# Antibody substitutions against a NO VEIN domain protein

The target was a NO VEIN domain-containing protein from Micromonospora: MDPARRRKVEDAAQDRLMAYFRDRGWIVRDVRFGNPYDAIATKNGRTLWLEAKGTETKGAAVIVSRREVQWAREHVGDCVLGILSDVVFAPDGEVDPASGKFRVFTWNPDGGALSARDFDFTPAENDRQD

The starting antibody Fv, with heavy (H:) and light (L:) chains each numbered sequentially: VH: EVQLVESGGGLVQPGGSLRLSCATSGFTFGVSWMSWVRQAPGKGLVWIGEVFPDGTTTNYTPSLKDQFTISRDNAKNTLYLQMNSLRAEDTAVYYCTRSEYRPSRYSQWAYDYWGQGTLVTVSS VL: DIQMTQSPSSLSASVGDRVTITCRASQDIRKRLNWYQQKPGKAPKLLIYYADKLESGVPSRFSGSGSGTDFTFTISSLQPEDIATYYCQQDGGITITFGQGTKLEIK

The two are predicted to dock like this:
């Protein structure tokens, strides 16, 4: 996928999740860079950690990092996952703001199914052939 | 008018402790993120950390988190910095500042108002 | 943490010159970058927020641009009162970081 296109889908999901909480009276801070979560929402002494995932697909599954899973496991009951699926682009190359299905979940990695995507591999020196 | 006034700086011996205060007025303190930033003589700005409006959630520069504690008293509109186990490299001007919340599409936390700073000198 | 690298560390320019300072982030931060001016003996002052938005009361000779990892701060015509150290600062993560600063002097 084109990186610029992927960023626009990510931004659309972020904006929708932040708007969802702002419309419900939360003060929402966008902190998506360098953290295992995308935003923080505060209201009446409560803090929630928000994770947004956007996709042009149906969103039956979304990609989560190991750090995101670890954070949610350490903060059970305080994490939210927002999924914006079926994102469609308008002819001008921007996300169609009327597109997408937005769903909000308690972010609980252990309540769903996780499948491995990637591995770190350390070659054995004995396998070296040069 | 927004005002932030730091106090409590001074000379302290290595290994000592000091508590700084930042008295605030002219804005709604209880919904603001408040932060401390320091600057050693002739050096750049170093973010120490912040406290959320709820008073219980804090974030720190990782290398400083064991040494500093940020707190607030919303009834007194006052921000605090507790500094422990002070060393010569902690000598700096300490500023309090607030994060301006700007809703809509600009979701950013610029520091729009700063106090004048209070000097902490750690010396034998 | 997101690292911010400013360039140059210092520069000298004449009154009327166009001055350009750059800031690089260690990762994409979109437009989550602010610029500050610090005059000798004073607290920092916000000039530019969200990469390119001018703070209220700041002269129009100051501007910012950029997105992603590369950002530019510009003074279109340097004035004597612009002697200061300039800092970039990212606000896109929970841990806030500043660039190391750029000291601007008048020739």
């Amino acid at each position: 996928m084109d990186p610029a296109r992927r960023r626009k889908v990510e931004d659309a999901a972020q904006d929708r999740l932040m708007a969802y909480f702002r419309d419900r009276g939360w003060i929402v801070r966008d902190v998506r860079f360098g953290n295992p979560y995308d935003a923080i929402a505060t209201k009446n002494g409560r803090t929630l950690w928000l994770e947004a995932k956007g996709t042009e697909t149906k969103g039956a599954a979304v990609i989560v990092s190991r750090r995101e899973v670890q954070w949610a496991r350490e903060h059970v009951g305080d994490c939210v996952l927002g999924i914006l699926s079926d994102v469609v682009f308008a002819p001008d190359g921007e996300v169609d703001p009327a597109s997408g299905k937005f769903r909000v979940f308690t972010w609980n990695p252990d309540g769903g199914a996780l499948s491995a995507r990637d591995f770190d591999f350390t070659p054995a020196e004995n396998d070296r052939q040069d | 008018e927004v005002q932030l006034v730091e106090s409590g700086g001074g000379l302290v011996q290595p290994g000592g402790s000091l508590r700084l205060s930042c008295a605030t007025s002219g804005f709604t303190f209880g919904v603001s993120w408040m932060s401390w930033v320091r600057q050693a003589p002739g050096k750049g700005l170093v973010w120490i950390g912040e406290v959320f409006p709820d008073g219980t959630t804090t974030n720190y520069t990782p290398s400083l988190k064991d040494q500093f504690t940020i707190s607030r008293d919303n009834a007194k509109n006052t921000l605090y910095l507790q500094m422990n186990s002070l060393r010569a490299e902690d000598t700096a001007v300490y500023y309090c500042t607030r994060s301006e919340y700007r809703p809509s599409r600009y979701s950013q936390w610029a520091y729009d108002y700063w106090g004048q700073g209070t000097l902490v000198t750690v010396s034998s | 943490d997101i690292q911010m690298t400013q360039s140059p560390s210092s520069l000298s320019a004449s009154v009327g010159d166009r001055v350009t300072i750059t800031c690089r982030a260690s990762q994409d931060i979109r437009k989550r970058l602010n610029w500050y001016q610090q005059k000798p003996g004073k607290a920092p002052k916000l000039l530019i927020y969200y990469a390119d938005k001018l703070e209220s009361g700041v002269p129009s000779r100051f501007s910012g641009s950029g997105s992603g990892t590369d950002f530019t701060f510009t003074i279109s015509s340097l004035q004597p009162e612009d002697i200061a150290t300039y800092y970039c600062q990212q606000d896109g993560g929970i841990t806030i970081t500043f660039g190391q600063g750029t000291k601007l002097e008048i020739k």

Every structure and binding outcome described here was computed, not measured.

## The light-chain loops

For binding to the target, L:Asp28 to Glu together with L:Gly93 to Thr was predicted to be very harmful. In the starting design, the first incumbent, L:Asp28 in CDR-L1 formed a salt bridge with target Arg7, while L:Gly93 in CDR-L3 only grazed target Arg29, Val31, Phe33 and Asn35. The mutant could not be placed reliably on the target. Either the longer acid or the branched threonine might have been responsible.

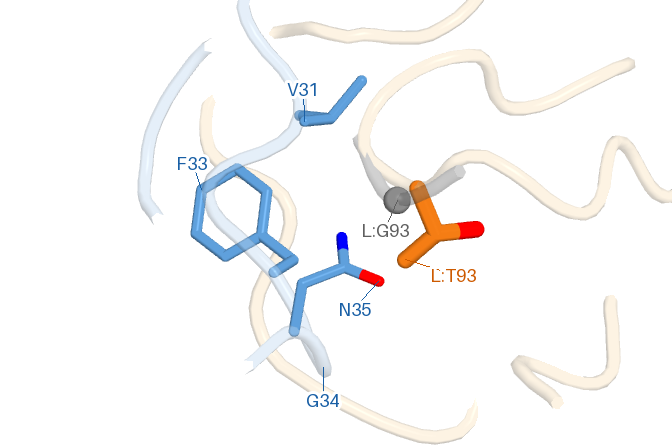
L:Gly93 to Thr near target Val31, Phe33, Gly34 and Asn35, with the old residue in gray, the new in orange and the target's in blue. These views use one predicted model apiece and draw its polar contacts as dashes; only those that persist from model to model count as bonds in the text.

With L:Arg32 to Met, the binder was expected to bind much less avidly than the incumbent. This CDR-L1 arginine made a salt bridge with target Asp30, hydrogen-bonded to that residue's backbone and lay against target Phe33. Methionine offers a long, flexible chain but no charge or side-chain hydrogen-bond donor, which may be why no dependable complex emerged.

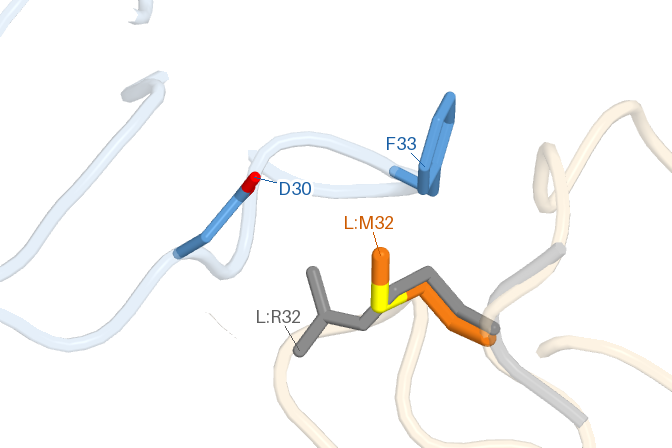
L:Arg32 to Met, superimposed on the incumbent's pose, with target Asp30 and Phe33.

L:Arg32 to Lys sent predicted binding far below the incumbent's. Lysine kept the positive charge, yet the binding mode was again uncertain. Charge alone therefore seemed insufficient: arginine's flat guanidinium group can donate hydrogen bonds in several directions, and probably suited target Asp30 and Phe33 better than a compact amine did.

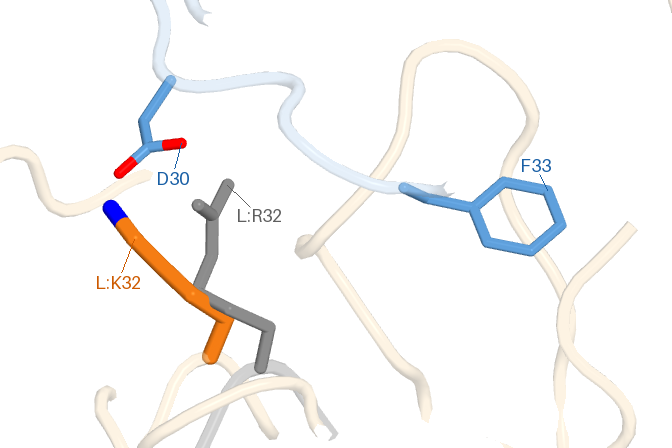
L:Arg32 to Lys beside target Asp30 and Phe33.

When L:Ile94 to Leu was tried, modelled binding dropped. The CDR-L3 isoleucine had rested against target Asn35 and Ile40. Leucine touched target Val31 instead, and its backbone hydrogen-bonded to target Arg29. New contacts also appeared elsewhere, including H:Phe52 with target Arg29, but evidently did not compensate. Since the isomers differ only in where they branch, shape appeared to matter here.

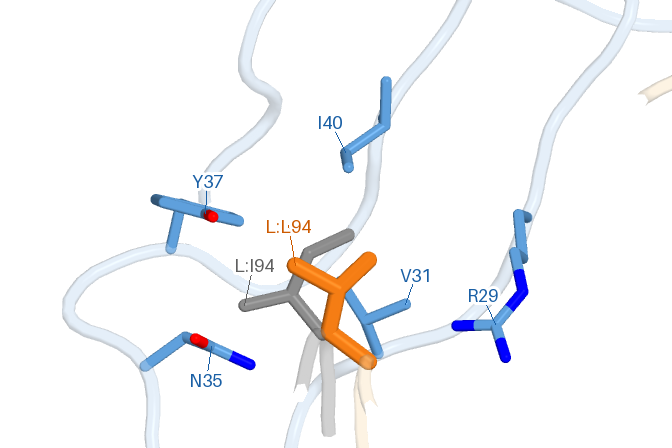
L:Ile94 to Leu among target Arg29, Val31, Asn35, Tyr37 and Ile40.

## CDR-H2 and the CDR3 loops

The computed outcome of H:Phe52 to Asn for engagement of the target was a large loss. The CDR-H2 phenylalanine covered target Ile40 and Thr42, and without it the binder found no convincing position. A small polar amide was probably a poor replacement for a broad ring on these strand residues.

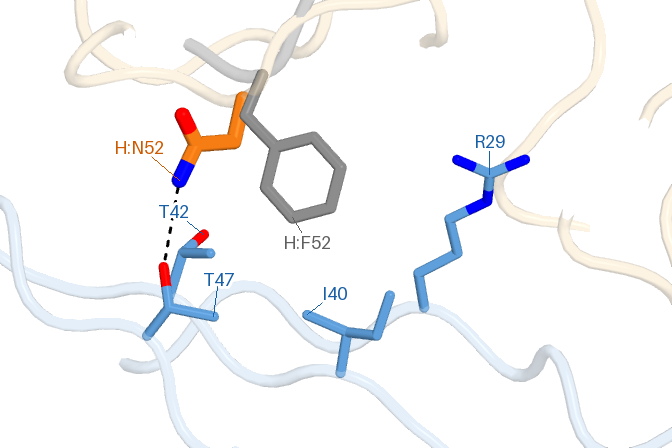
H:Phe52 to Asn facing target Arg29, Ile40, Thr42 and Thr47.

For binding to the target, H:Trp109 to Gln together with L:Gly93 to Ser was predicted to be beneficial. In CDR-H3, glutamine kept the tryptophan's contact with target Arg29. Where glycine had made only glancing contact, L:Ser93 hydrogen-bonded to the backbone of target Phe33 and, through its own backbone, to target Arg29. H:Phe52 also reached target Arg29, and H:Thr56 met target Gly45.

A small hydroxyl side chain plausibly suited the exposed backbone of the target loop, but neither substitution was tested alone, so the credit belonged to the pair. This mutant became the incumbent.

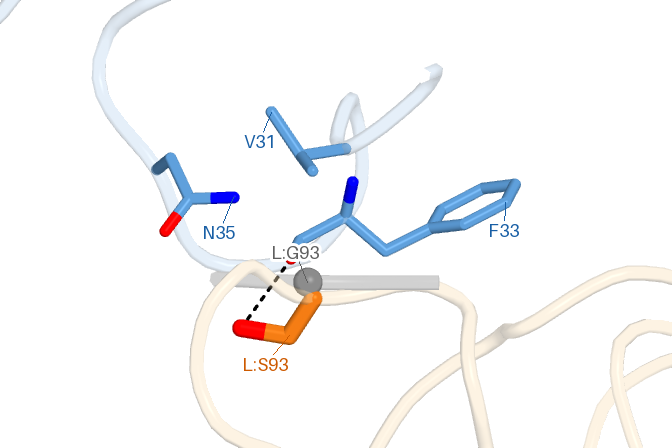
L:Gly93 to Ser next to target Val31, Phe33 and Asn35.

With L:Asp91 to Leu and L:Ile94 to Leu, the binder was expected to bind far less avidly. L:Asp91 had only brushed target Asp30, whereas L:Ile94 in the incumbent contacted target Val31, Asn35 and Ile40 and made a backbone hydrogen bond to target Arg29. No trustworthy complex was obtained. Removing an acid near another acid might look attractive, but any such benefit was hidden in a pair that included the previously unfavorable L:Leu94.

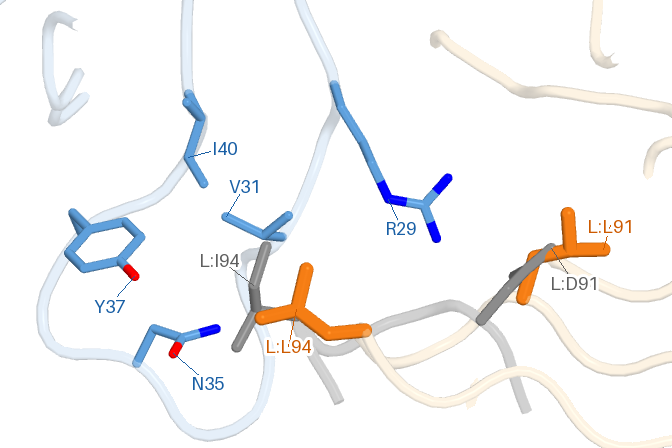
L:Ile94 to Leu and L:Asp91 to Leu, with target Arg29, Val31, Asn35, Tyr37 and Ile40.

H:Phe52 to Asn combined with L:Ile94 to Leu put predicted binding far below the incumbent's. H:Asn52 retained target Thr42 but let go of Arg29 and Ile40. L:Leu94 kept the backbone hydrogen bond to target Arg29 but lost the side-chain contacts. Both chains thus withdrew from target Ile40, and a new hydrogen bond from H:Asp54 to the target Gly45 backbone apparently could not make up for it.

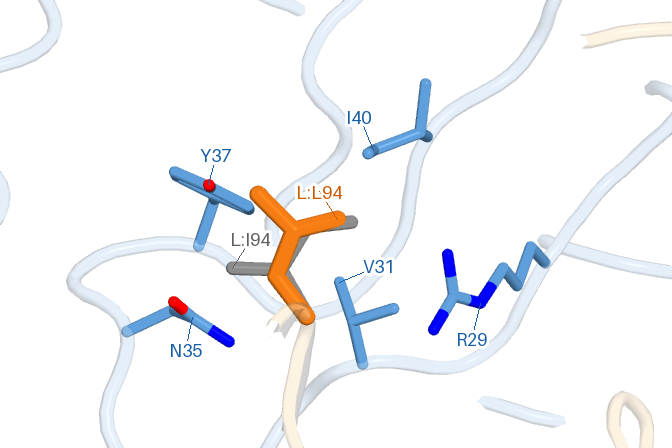
L:Ile94 to Leu with target Arg29, Val31, Asn35, Tyr37 and Ile40.

When H:Pro103 to Asp was tried, modelled binding rose. The CDR-H3 proline had only skimmed target Arg22, and the aspartate made no persistent contact, so direct interactions did not explain the gain. Nearby, H:Tyr101 acquired a hydrogen bond to the target Val28 backbone, while L:Arg30 no longer sat close to the like-charged target Arg32. Releasing proline's backbone constraint may have let the loop settle differently. The substitution was carried forward in the new incumbent.

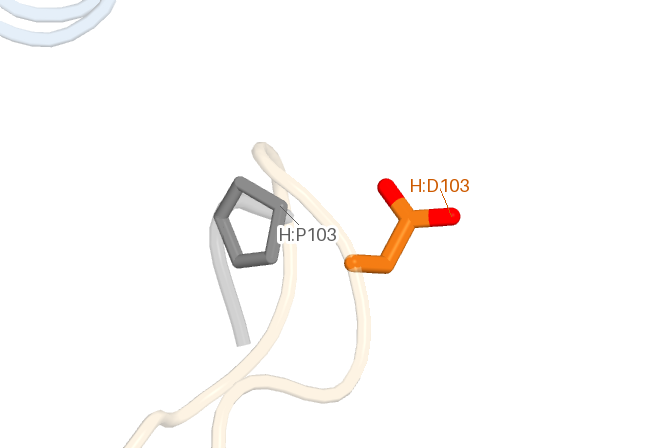
H:Pro103 to Asp, with the earlier binder superimposed on the mutant's pose and no target residue near enough to draw.

## CDR-H1, CDR-H2 and the light chain

The computed outcome of H:Trp33 to Leu with H:Pro53 to Glu was a large loss of engagement. The CDR-H1 tryptophan spanned target Ile27, Val28 and Arg29, whereas leucine scarcely reached Arg29. H:Glu53 kept the proline's contact with target Ile27 and added a hydrogen bond to target Thr42, but H:Asp54 and H:Thr56 lost their hold on that threonine. Losing the broad indole was a plausible cause, though the substitutions were not separated.

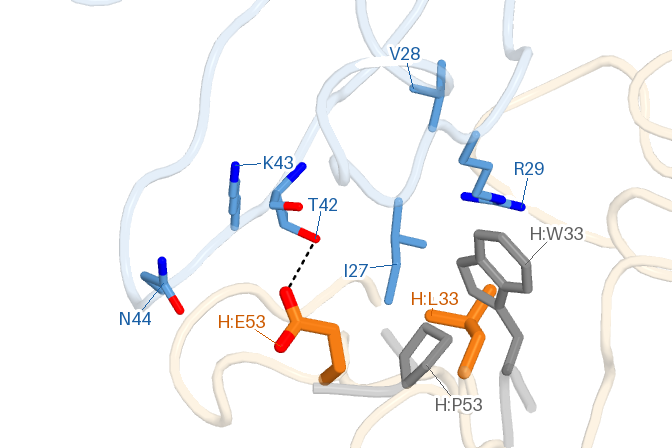
H:Trp33 to Leu and H:Pro53 to Glu near target Ile27, Val28, Arg29 and Thr42.

For binding to the target, L:Arg32 to Val was predicted to be very harmful. In the incumbent, the arginine engaged target Asp30 and Phe33 despite lying near the positive target Arg32. Valine would remove that repulsion, but it is short and cannot form a salt bridge. The mutant had no well-defined pose, suggesting that the arginine's attractions outweighed its cost.

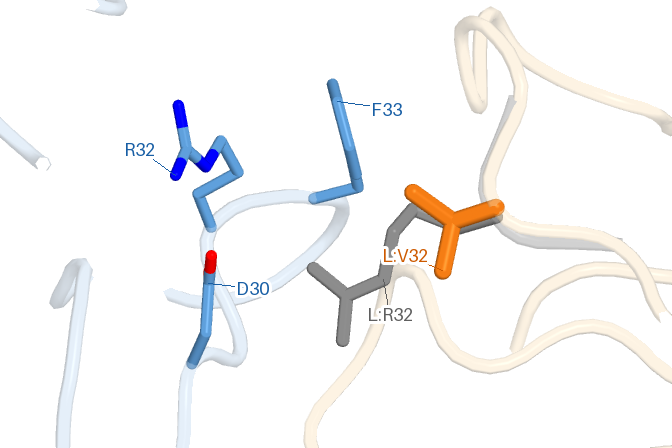
L:Arg32 to Val, superimposed on the incumbent's pose, with target Asp30, Arg32 and Phe33.

With H:Thr56 to Met, the binder was expected to bind less avidly. Threonine fitted against target Thr42 and Gly45, while the longer methionine only brushed Gly45. Neighboring H:Asp54 also lost its hydrogen bond to target Thr42. A compact residue seemed better able to keep this part of CDR-H2 seated.

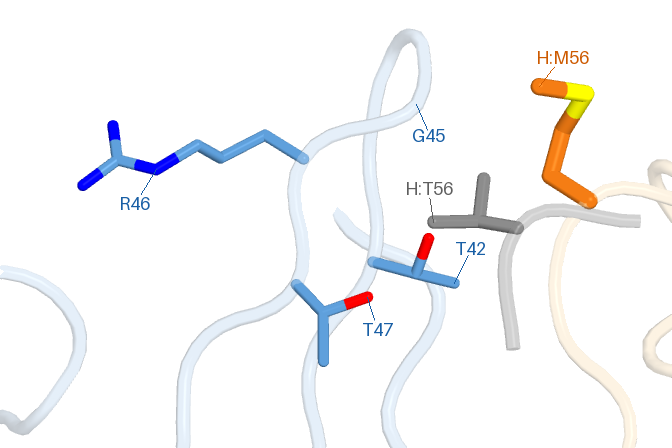
H:Thr56 to Met beside target Thr42, Gly45, Arg46 and Thr47.

L:Gly92 to Asp together with L:Ile94 to Leu left predicted binding far below the incumbent's. L:Asp92 preserved the glycine's backbone hydrogen bonding with target Arg32 and Phe33. L:Leu94 still touched target Val31 and Ile40, but lost Asn35 and the hydrogen bond to Arg29. L:Arg30 gained a salt bridge with target Asp30 while moving close to target Arg32, and CDR-H2 lost contacts with target Ile40 and Thr42. The disturbance thus reached both chains, though the aspartate's share remained unknown.

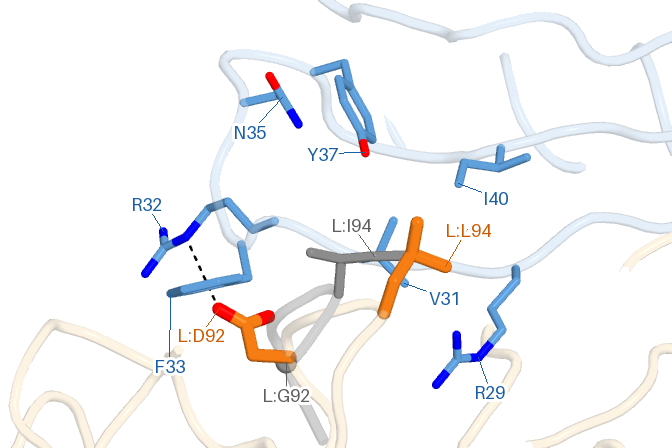
L:Ile94 to Leu and L:Gly92 to Asp with target Arg29, Val31, Arg32, Phe33, Asn35 and Ile40.

## The heavy-chain aromatics and CDR-L1

When H:Tyr101 to Phe was tried, modelled binding dropped. The CDR-H3 tyrosine lay against target Arg22 and hydrogen-bonded to the target Val28 backbone. Phenylalanine, lacking the hydroxyl, contacted target Ile27 and Arg29 instead. H:Phe52 shifted from target Arg29 toward Thr47 and Trp49, and H:Trp33 lost target Val28. The hydroxyl probably helped hold the heavy chain in register along the strand.

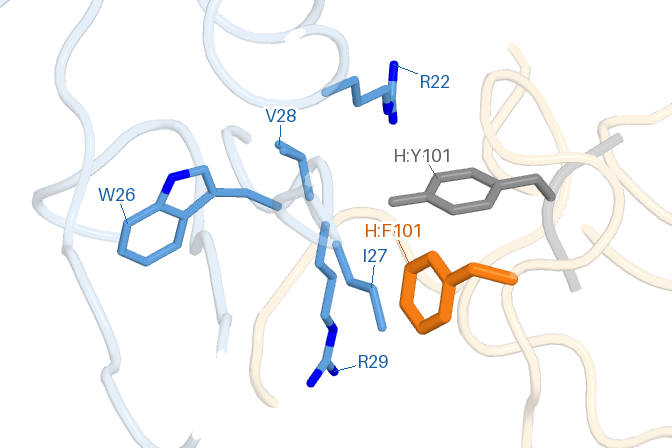
H:Tyr101 to Phe with target Arg22, Trp26, Ile27, Val28 and Arg29.

The computed outcome of H:Trp33 to Arg for engagement of the target was a large loss. No credible binding mode remained. Arginine gave up the indole surface covering target Ile27, Val28 and Arg29, and would have brought positive charge near that last residue. Together with the earlier leucine mutant, this pointed to a need for a broad, uncharged ring.

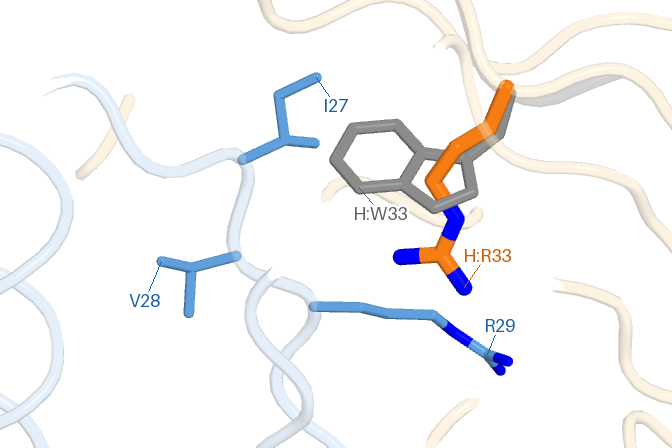
H:Trp33 to Arg, superimposed on the incumbent's pose, with target Ile27, Val28 and Arg29.

For binding to the target, L:Arg32 to Asn was predicted to be very harmful. Asparagine made only faint contact with target Phe33 and none with Asp30. H:Ser107 gained a hydrogen bond to target Arg22, but H:Asp54 lost its bond to target Thr42 and H:Tyr101 its bond to the target Val28 backbone. Like methionine, lysine and valine, asparagine apparently lacked arginine's combination of reach, charge and hydrogen bonding.

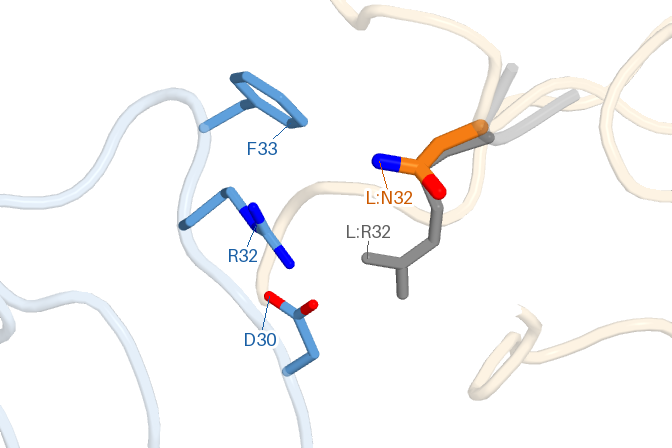
L:Arg32 to Asn near target Asp30, Arg32 and Phe33.

With H:Phe52 to Leu, the binder was expected to bind much less avidly. Like asparagine before it, leucine kept target Thr42 but lost Arg29 and Ile40. H:Trp33 moved onto target Ile40 at the expense of Ile27 and Val28. Hydrophobicity alone therefore seemed inadequate, and the size and flat shape of the ring probably mattered.

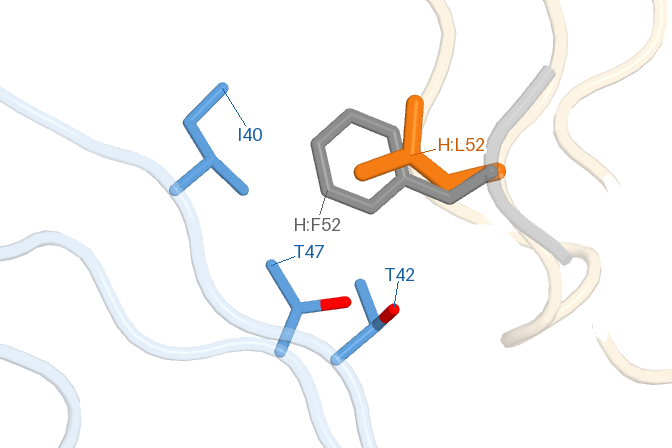
H:Phe52 to Leu, with the incumbent superimposed on the mutant's pose, beside target Ile40, Thr42 and Thr47.

## The whole interface

The best design carried H:Pro103 to Asp, H:Trp109 to Gln and L:Gly93 to Ser. It was predicted to bind far better than the starting antibody, with a confidently modelled interface.

Its sequence was: VH: EVQLVESGGGLVQPGGSLRLSCATSGFTFGVSWMSWVRQAPGKGLVWIGEVFPDGTTTNYTPSLKDQFTISRDNAKNTLYLQMNSLRAEDTAVYYCTRSEYRDSRYSQQAYDYWGQGTLVTVSS VL: DIQMTQSPSSLSASVGDRVTITCRASQDIRKRLNWYQQKPGKAPKLLIYYADKLESGVPSRFSGSGSGTDFTFTISSLQPEDIATYYCQQDGSITITFGQGTKLEIK

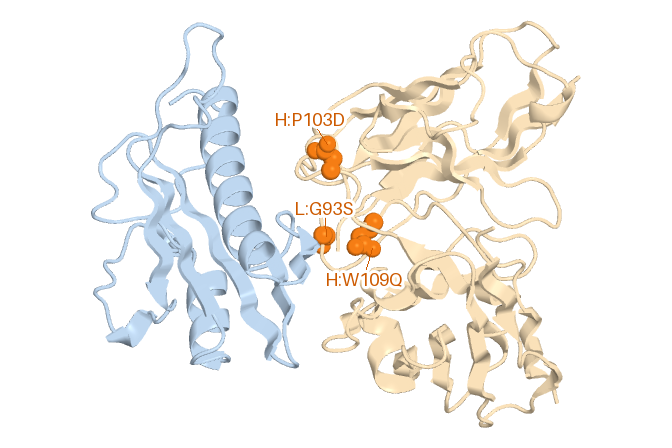
The final complex, with the target in pale blue, the binder in pale orange and the substituted side chains as orange spheres.

Along the target's strands, the predictions favored broad aromatics: H:Trp33 over Ile27, Val28 and Arg29, H:Phe52 over Arg29, Ile40 and Thr42, and H:Tyr101 with its hydroxyl available to the Val28 backbone. Compact H:Thr56 suited target Thr42 and Gly45. Around target Asp30 and the following loop, they favored arginine at L:32, isoleucine at L:94 and, as a pair, serine at L:93 with glutamine at H:109. Aspartate was preferred to proline at H:103, apparently indirectly. Salt bridges from H:Glu50 to target Arg29 and from L:Arg30 to target Glu10 and Asp11 completed the interface, although those binder positions were never varied.

The predictions argued against shrinking the aromatics, putting positive charge at H:33, lengthening H:56 or replacing L:Arg32. Even conservative exchanges, such as lysine for L:Arg32, leucine for L:Ile94 or phenylalanine for H:Tyr101, were modelled as losses, suggesting that this target required exact shape and hydrogen-bond geometry as well as the appropriate charge or hydrophobicity.